Side-chain preferences of a minibinder against a Jatrophihabitans response regulator

The target is a response regulator transcription factor from Jatrophihabitans sp., possibly just one domain of the protein.

Target sequence: MTNEPMPEKRLPVALIAEDDRDIRELVKAKLSAAGYQVIAYSNGPEALAATHQHRPDVALLDVMMPGISGIEILTRLQKDPGTRTIPVILLTAKSQEFDINSGFAVGAADYIVKPFSPRDLVSRVNAVLGWTPA

The starting design is a 72-residue minibinder that meets it with two helices.

Starting sequence: SAEHIRYEIDLLQRIIALFKRQLARVKRAYANSGGASERYRRELRDEIEHIERELRKYEEELRELQEELARL

On one side of the site, a target helix presents nonpolar Ile23 and Leu26 among charged Asp22, Glu25 and Lys30. On the other, the target's Val113 to Ser117 run from a strand through a loop, leading into a helix at Pro118. The binder's first helix mainly covers the former region and its second helix the latter. The structures and effects described here are all predictions, with no binding measurements behind them.

Each mutant is built on the running best, initially the starting design, and compared with it. Mutations are always in the binder.

The first mutant has aspartate in place of His50 and methionine in place of Ile51, both on the second helix. His50 rests against target Val113 and Pro115 and hydrogen-bonds to their backbone, while Ile51 touches the same proline. The pair is predicted to diminish binding greatly, and no reliable binding arrangement emerges. Aspartate may fail to replace the hydrogen bonds, or flexible methionine may fit poorly, but the two effects cannot be separated.

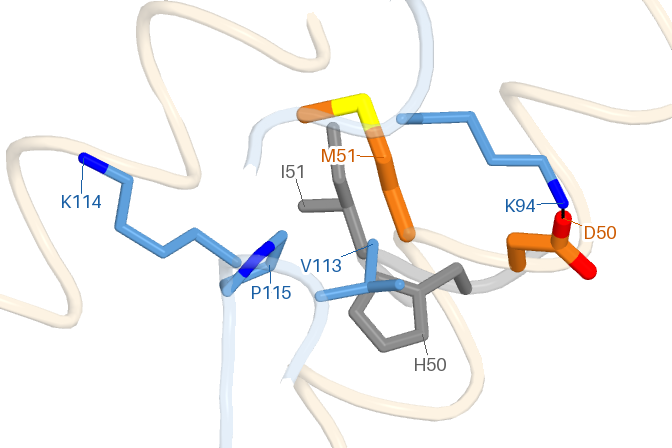
Aspartate in place of His50 and methionine in place of Ile51, with old side chains gray, new ones orange, and target Lys94, Val113, Lys114 and Pro115 blue. Here and below, any dashes link polar atoms that lie close in one sampled model; a bond that most other predictions lack is treated as absent in the text.

On the first helix, tyrosine in place of Leu11 changes a residue lying against target Asp22, Glu25 and Leu26. The predicted effect is strongly negative. The binder cannot be placed with confidence, perhaps because the ring is too bulky to fit against the target helix.

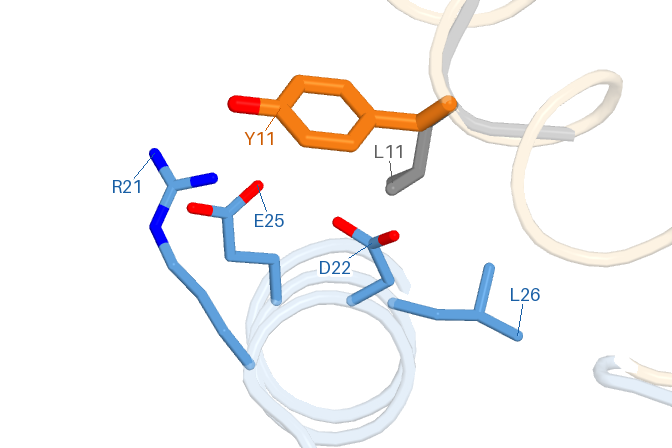
Tyrosine in place of Leu11, overlaid on the earlier design's pose, with target Arg21, Asp22, Glu25 and Leu26.

Tyrosine in place of Leu18 makes the same exchange two turns along, where the leucine touches target Ile23. Predicted binding is essentially unchanged, and the starting design stays. Tyr18 finds no lasting partner, while binder Leu12 picks up target Leu26. The original contact may be dispensable, or the new one may compensate.

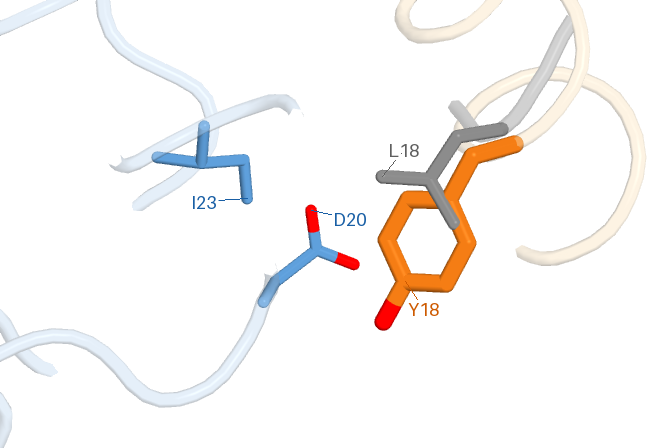
Tyrosine in place of Leu18, with target Asp20 and Ile23.

The next mutant combines valine in place of Ile15 with tryptophan in place of Phe19. On the first helix, Ile15 meets target Asp22 and Leu26, and Phe19 bridges target Ile23 and Pro115. Together the mutations are predicted to boost binding, and both enter the running best. Each keeps its predecessor's partners, and Trp19 adds target Lys114. Binder Tyr58 trades target Leu26 for Pro115, binder Leu11 leaves target Asp22, and binder Arg14 no longer sits near the like charge of target Arg21. A smaller side chain beside a broader ring may seat the helix better, though this comparison credits neither alone.

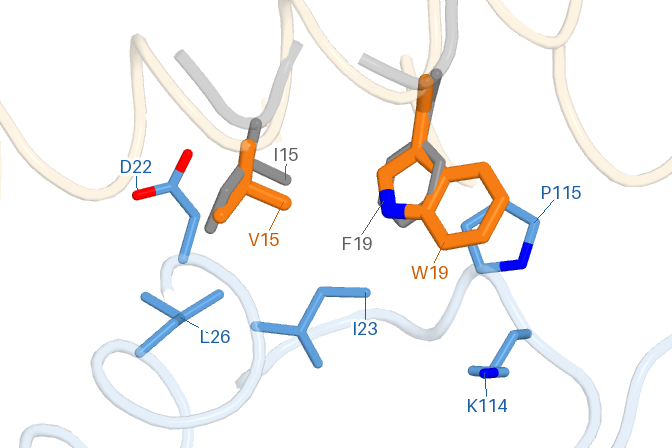
Valine in place of Ile15 and tryptophan in place of Phe19, with target Asp22, Ile23, Leu26, Lys114 and Pro115.

Phenylalanine in place of Leu65 alters a residue late in the second helix that only grazes target Lys30. It is predicted to diminish binding sharply, leaving no dependable model of the complex. So marginal a contact does not explain the loss.

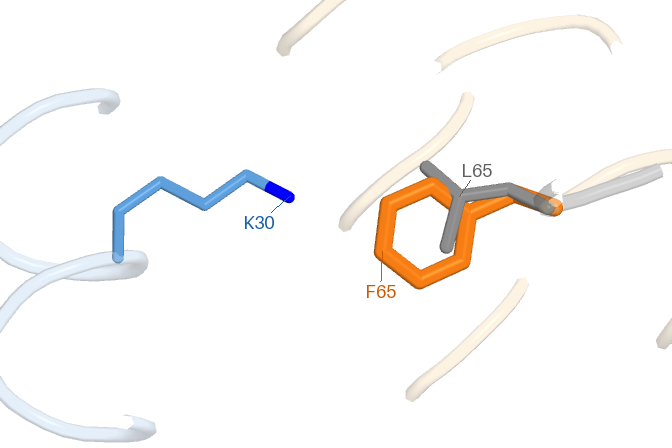
Phenylalanine in place of Leu65, overlaid on the earlier design's pose, with target Lys30.

Leucine in place of Ile51 revisits a contact with target Pro115. The predicted effect is strongly negative, and the binder's placement becomes uncertain. Since the two side chains are equal in size and similarly nonpolar, the branching of isoleucine probably matters, either against the proline or within the binder.

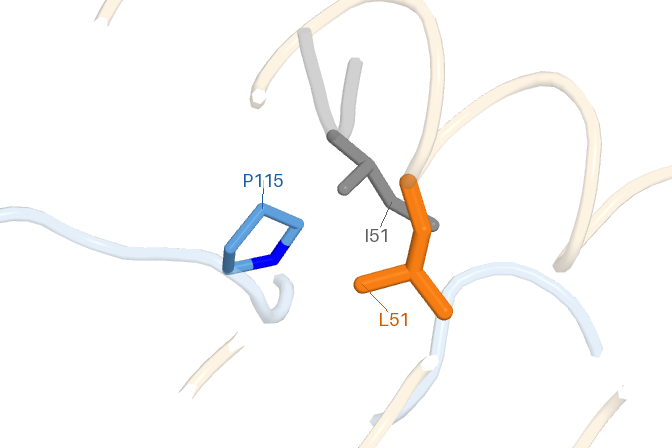
Leucine in place of Ile51, with target Pro115.

Alanine in place of Arg39 comes with aspartate in place of Glu54, both on the second helix. Arg39 brushes target Phe98. Glu54 lies along target Pro115 and Phe116 and hydrogen-bonds to the backbone of target Ser117, close to the like charge of target Asp120. This mutant is predicted to diminish binding greatly and yields no convincing complex. Aspartate may be too short to reach the backbone, although its effect is not isolated.

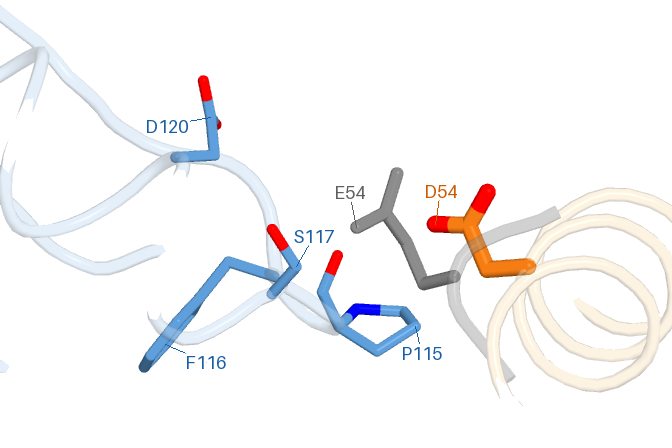
Aspartate in place of Glu54, with target Pro115, Phe116, Ser117 and Asp120.

Another pairing puts tyrosine in place of Val15 and arginine in place of Trp19. The valine touches target Asp22 and Leu26, and the tryptophan target Ile23, Lys114 and Pro115. The predicted effect is large and negative, with the bound position unresolved. Tyrosine could crowd the target helix, while arginine would bring positive charge to a largely nonpolar patch beside a lysine.

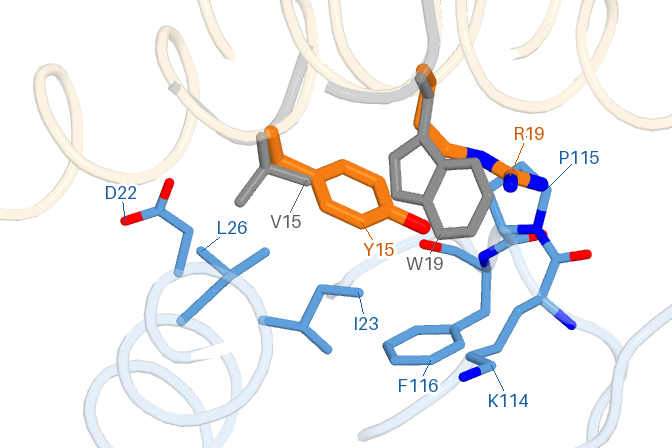
Tyrosine in place of Val15 and arginine in place of Trp19, overlaid on the earlier design's pose, with target Asp22, Ile23, Leu26, Lys114, Pro115 and Phe116.

Alanine in place of Leu11 shortens a side chain that now rests on target Glu25 and Leu26. It is predicted to diminish binding severely, and no trustworthy arrangement is found. Taken with the tyrosine result, this suggests a space suited to a medium-sized nonpolar residue, which alanine underfills and tyrosine overfills.

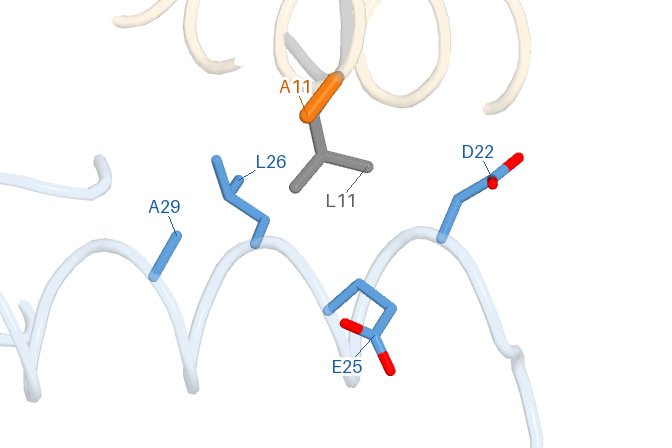
Alanine in place of Leu11, overlaid on the earlier design's pose, with target Asp22, Glu25, Leu26 and Ala29.

Lysine in place of Gln13 changes a first-helix residue with no consistent target partner. The predicted effect is strongly negative, and the binding geometry is left uncertain. Interface contacts offer no explanation.

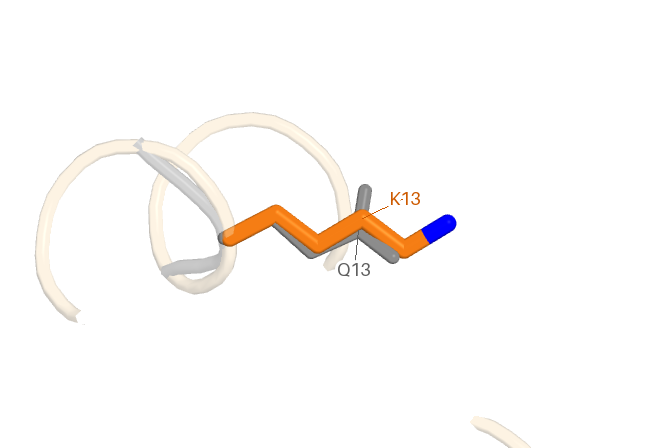
Lysine in place of Gln13, overlaid on the earlier design's pose, with no target residue near enough to draw.

Tyrosine in place of Leu12 changes the neighboring residue, which only skims target Leu26 and Pro118. It is predicted to boost binding greatly and joins the running best. Tyr12 packs against both residues, so its longer ring plausibly fills a gap between the two sides of the site. Binder His50 also gains target Lys94, and binder Tyr58 loses target Pro115. Binder Glu61 exchanges its salt bridge with target Lys30 for hydrogen bonds to target Ser117 and the backbone of target Arg119.

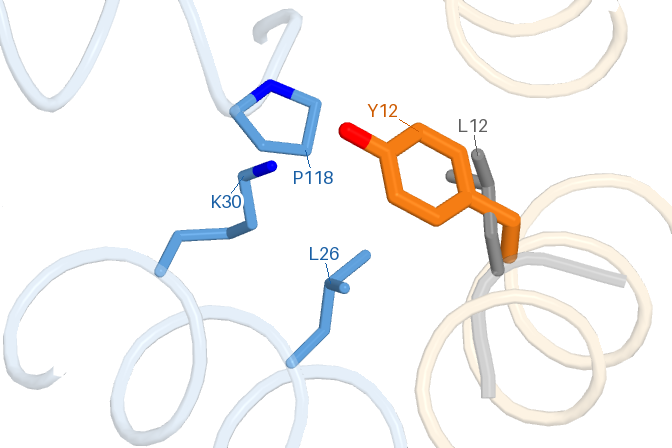
Tyrosine in place of Leu12, with target Leu26, Lys30 and Pro118.

Tyrosine in place of Arg39 alters a position that has no regular target contact in the running best. The predicted effect is neutral, and the mutation is not kept. Tyrosine likewise finds no partner, suggesting that this position lies outside the working interface. Binder His50 loses target Lys94 at no evident cost.

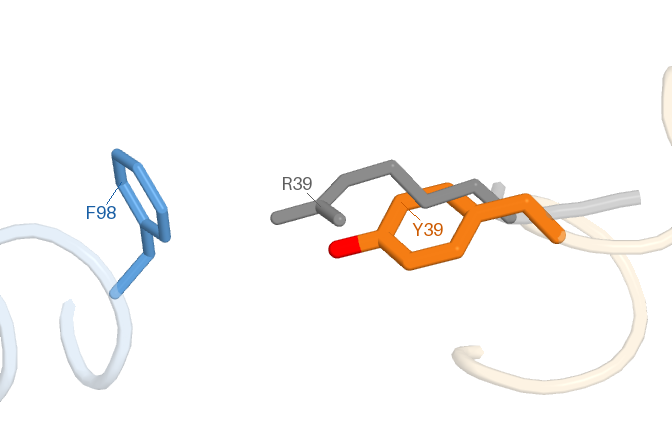
Tyrosine in place of Arg39, with target Phe98.

Isoleucine in place of Val15 restores the starting residue where valine now touches target Asp22, Ile23 and Leu26. This is predicted to diminish binding. Isoleucine keeps those partners, and binder Leu11 and Tyr12 gain target Asp22 and Lys30, respectively. However, binder Leu18 and Trp19 both lose target Ile23, and binder His50 loses target Lys94. The extra carbon may hold neighboring side chains off the surface, which would explain the preference for valine in this setting.

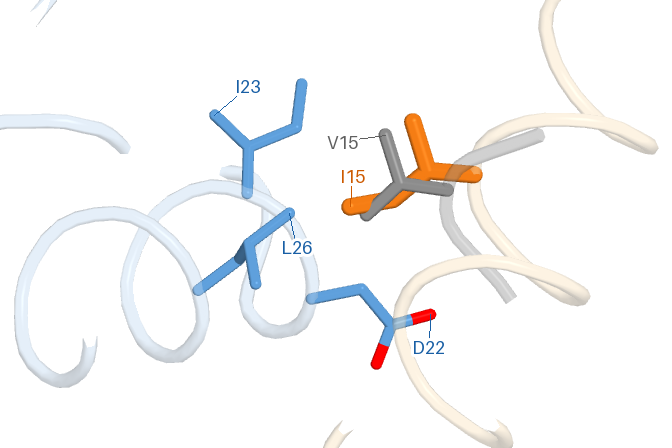
Isoleucine in place of Val15, with target Asp22, Ile23 and Leu26.

Asparagine in place of Tyr7 is then paired with isoleucine in place of Val15. Early in the first helix, Tyr7 hydrogen-bonds to target Glu25, while Val15 sits against target Asp22, Ile23 and Leu26. The predicted effect is strongly negative. Asn7 has no stable contact, and the losses seen with isoleucine alone recur, although binder Tyr12 gains a hydrogen bond to target Lys30 and binder Arg14 a salt bridge to target Asp22. The drop exceeds that for isoleucine alone, suggesting that tyrosine's reach to the glutamate matters.

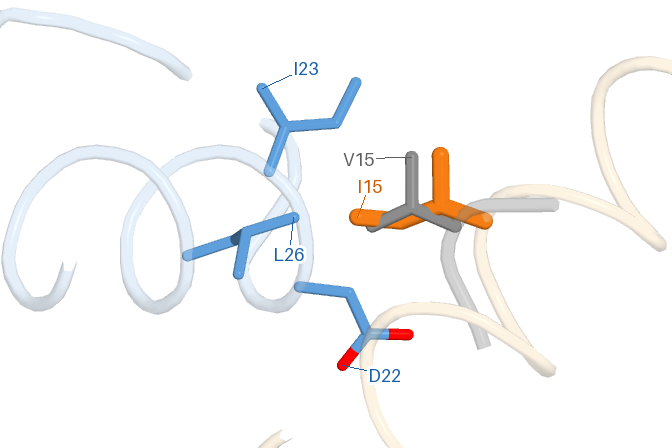
Isoleucine in place of Val15 in the double mutant, with target Asp22, Ile23 and Leu26.

Arginine in place of Val15 changes the same contact with the target helix, this time alongside isoleucine in place of Arg39, which has no steady partner. The combination is predicted to diminish binding greatly. Ile39 stays unengaged, while Arg15 forms a salt bridge with target Asp20 and keeps target Asp22 and Ile23, but loses target Leu26. Binder Arg14 switches from packing to a salt bridge with target Asp22, and binder Tyr12 gains target Lys30. Binder Leu18 and Trp19 again lose target Ile23, so the new charge pairs apparently cannot repay the lost nonpolar packing.

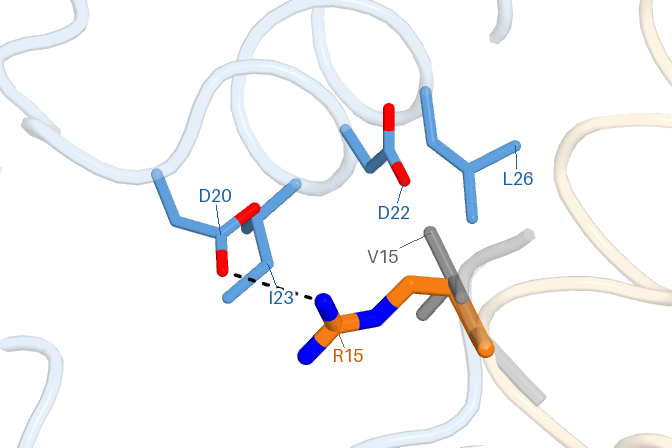
Arginine in place of Val15, with target Asp20, Asp22, Ile23 and Leu26.

Valine in place of Glu8 changes a first-helix residue that forms a salt bridge with target Lys30. The predicted effect is positive, and this mutant becomes the running best. Val8 makes only glancing contact with target Leu26 and Ala29, which does not fully explain the gain. An exposed salt bridge is often worth little, and a nonpolar side chain may better suit these neighbors.

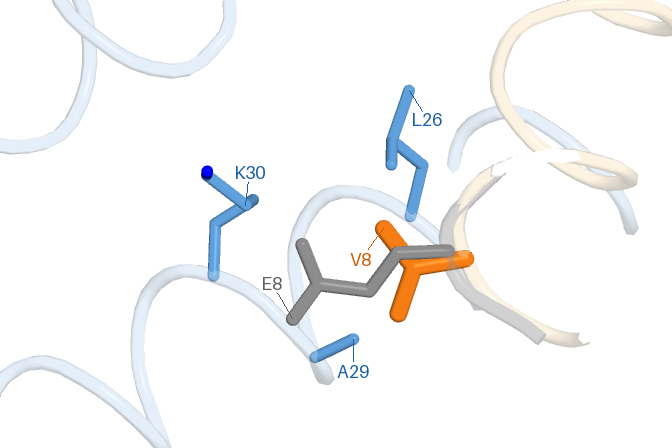
Valine in place of Glu8, with target Leu26, Ala29 and Lys30.

Leucine in place of Val15 is combined with tyrosine in place of His50. The valine meets target Asp22, Ile23 and Leu26, while the histidine touches target Lys94, Val113 and Pro115 and hydrogen-bonds to the backbone of the latter two. The pair is predicted to diminish binding. Leu15 keeps valine's partners, and Tyr50 keeps the hydrogen bonds but loses target Lys94. Binder Leu18 also loses target Ile23, and binder Glu54 loses target Phe116. Added bulk at either position may loosen the surrounding fit.

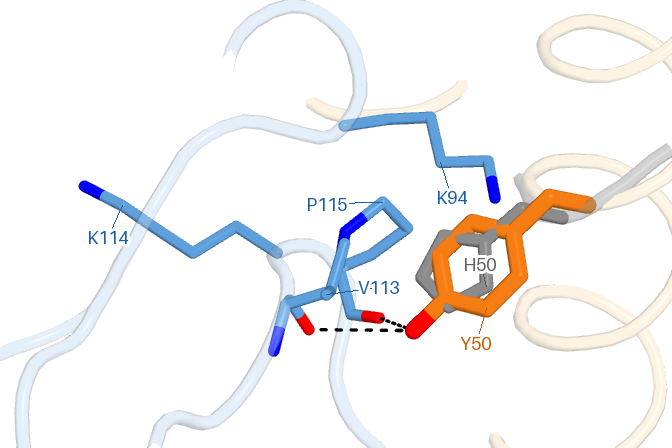
Tyrosine in place of His50, with target Lys94, Val113, Lys114 and Pro115.

On the second helix, aspartate in place of Glu38 accompanies glutamine in place of Glu54. Glu38 has no persistent contact, whereas Glu54 lies along target Pro115 to Ser117, near target Asp120. Predicted binding stays about the same, and neither mutation is kept. Asp38 remains unengaged, and Gln54 preserves the packing and backbone hydrogen bond without the like-charge pairing. Alongside the earlier aspartate mutant, this suggests that length matters more than charge at binder position 54.

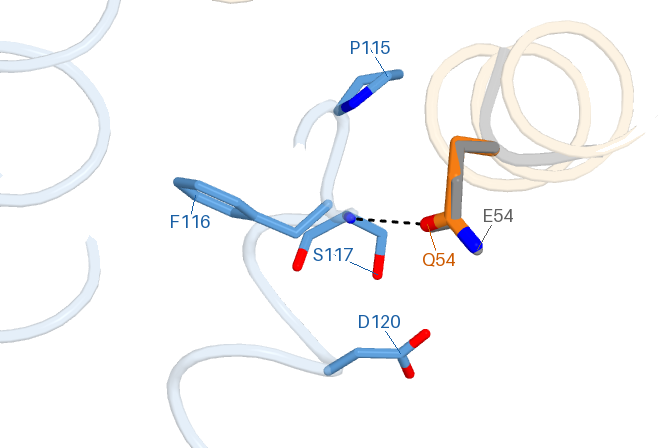
Glutamine in place of Glu54, with target Pro115, Phe116, Ser117 and Asp120.

The best design of the series has valine in place of Glu8, tyrosine in place of Leu12, valine in place of Ile15 and tryptophan in place of Phe19. Together these first-helix mutations are predicted to boost binding greatly over the start, and the interface is modelled with confidence.

Final sequence: SAEHIRYVIDLYQRVIALWKRQLARVKRAYANSGGASERYRRELRDEIEHIERELRKYEEELRELQEELARL

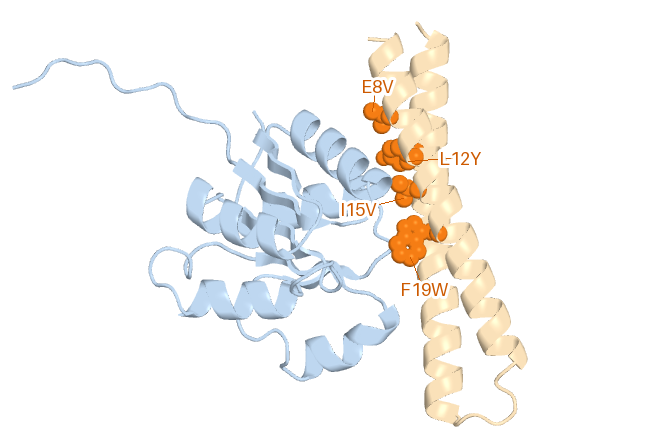
The whole final complex, with the target pale blue, the binder pale orange and side chains that differ from the start as orange spheres.

Against this target, the predictions favor a first helix with closely fitted packing over target Ile23 and Leu26. That means a small valine at binder position 15, a medium-sized leucine at 11, and aromatic rings at 12 and 19 that span across to target Pro118 and Pro115, respectively, though tryptophan at 19 is never assessed alone. They also favor a tyrosine at binder position 7 that reaches target Glu25, and valine over glutamate at binder position 8.

On the second helix, the favored design hydrogen-bonds to the backbone of target Val113 to Ser117 through binder His50, Tyr58 and a glutamate-length side chain at 54, with binder Ile51 against target Pro115. Binder Lys57 and Glu64 form salt bridges with target Asp120 and Arg119, respectively, and binder Glu61 hydrogen-bonds to target Ser117. These three residues, like binder Tyr58, are untested by mutation.

In the binder, the predictions argue against anything larger than valine at 15, alanine or tyrosine at 11, leucine at 51 and, less certainly, aspartate at 50 or 54. Lysine at 13 and phenylalanine at 65 are also disfavored, for reasons the contacts do not reveal. Where a salt bridge competes with snug nonpolar packing, the predictions lean toward the packing.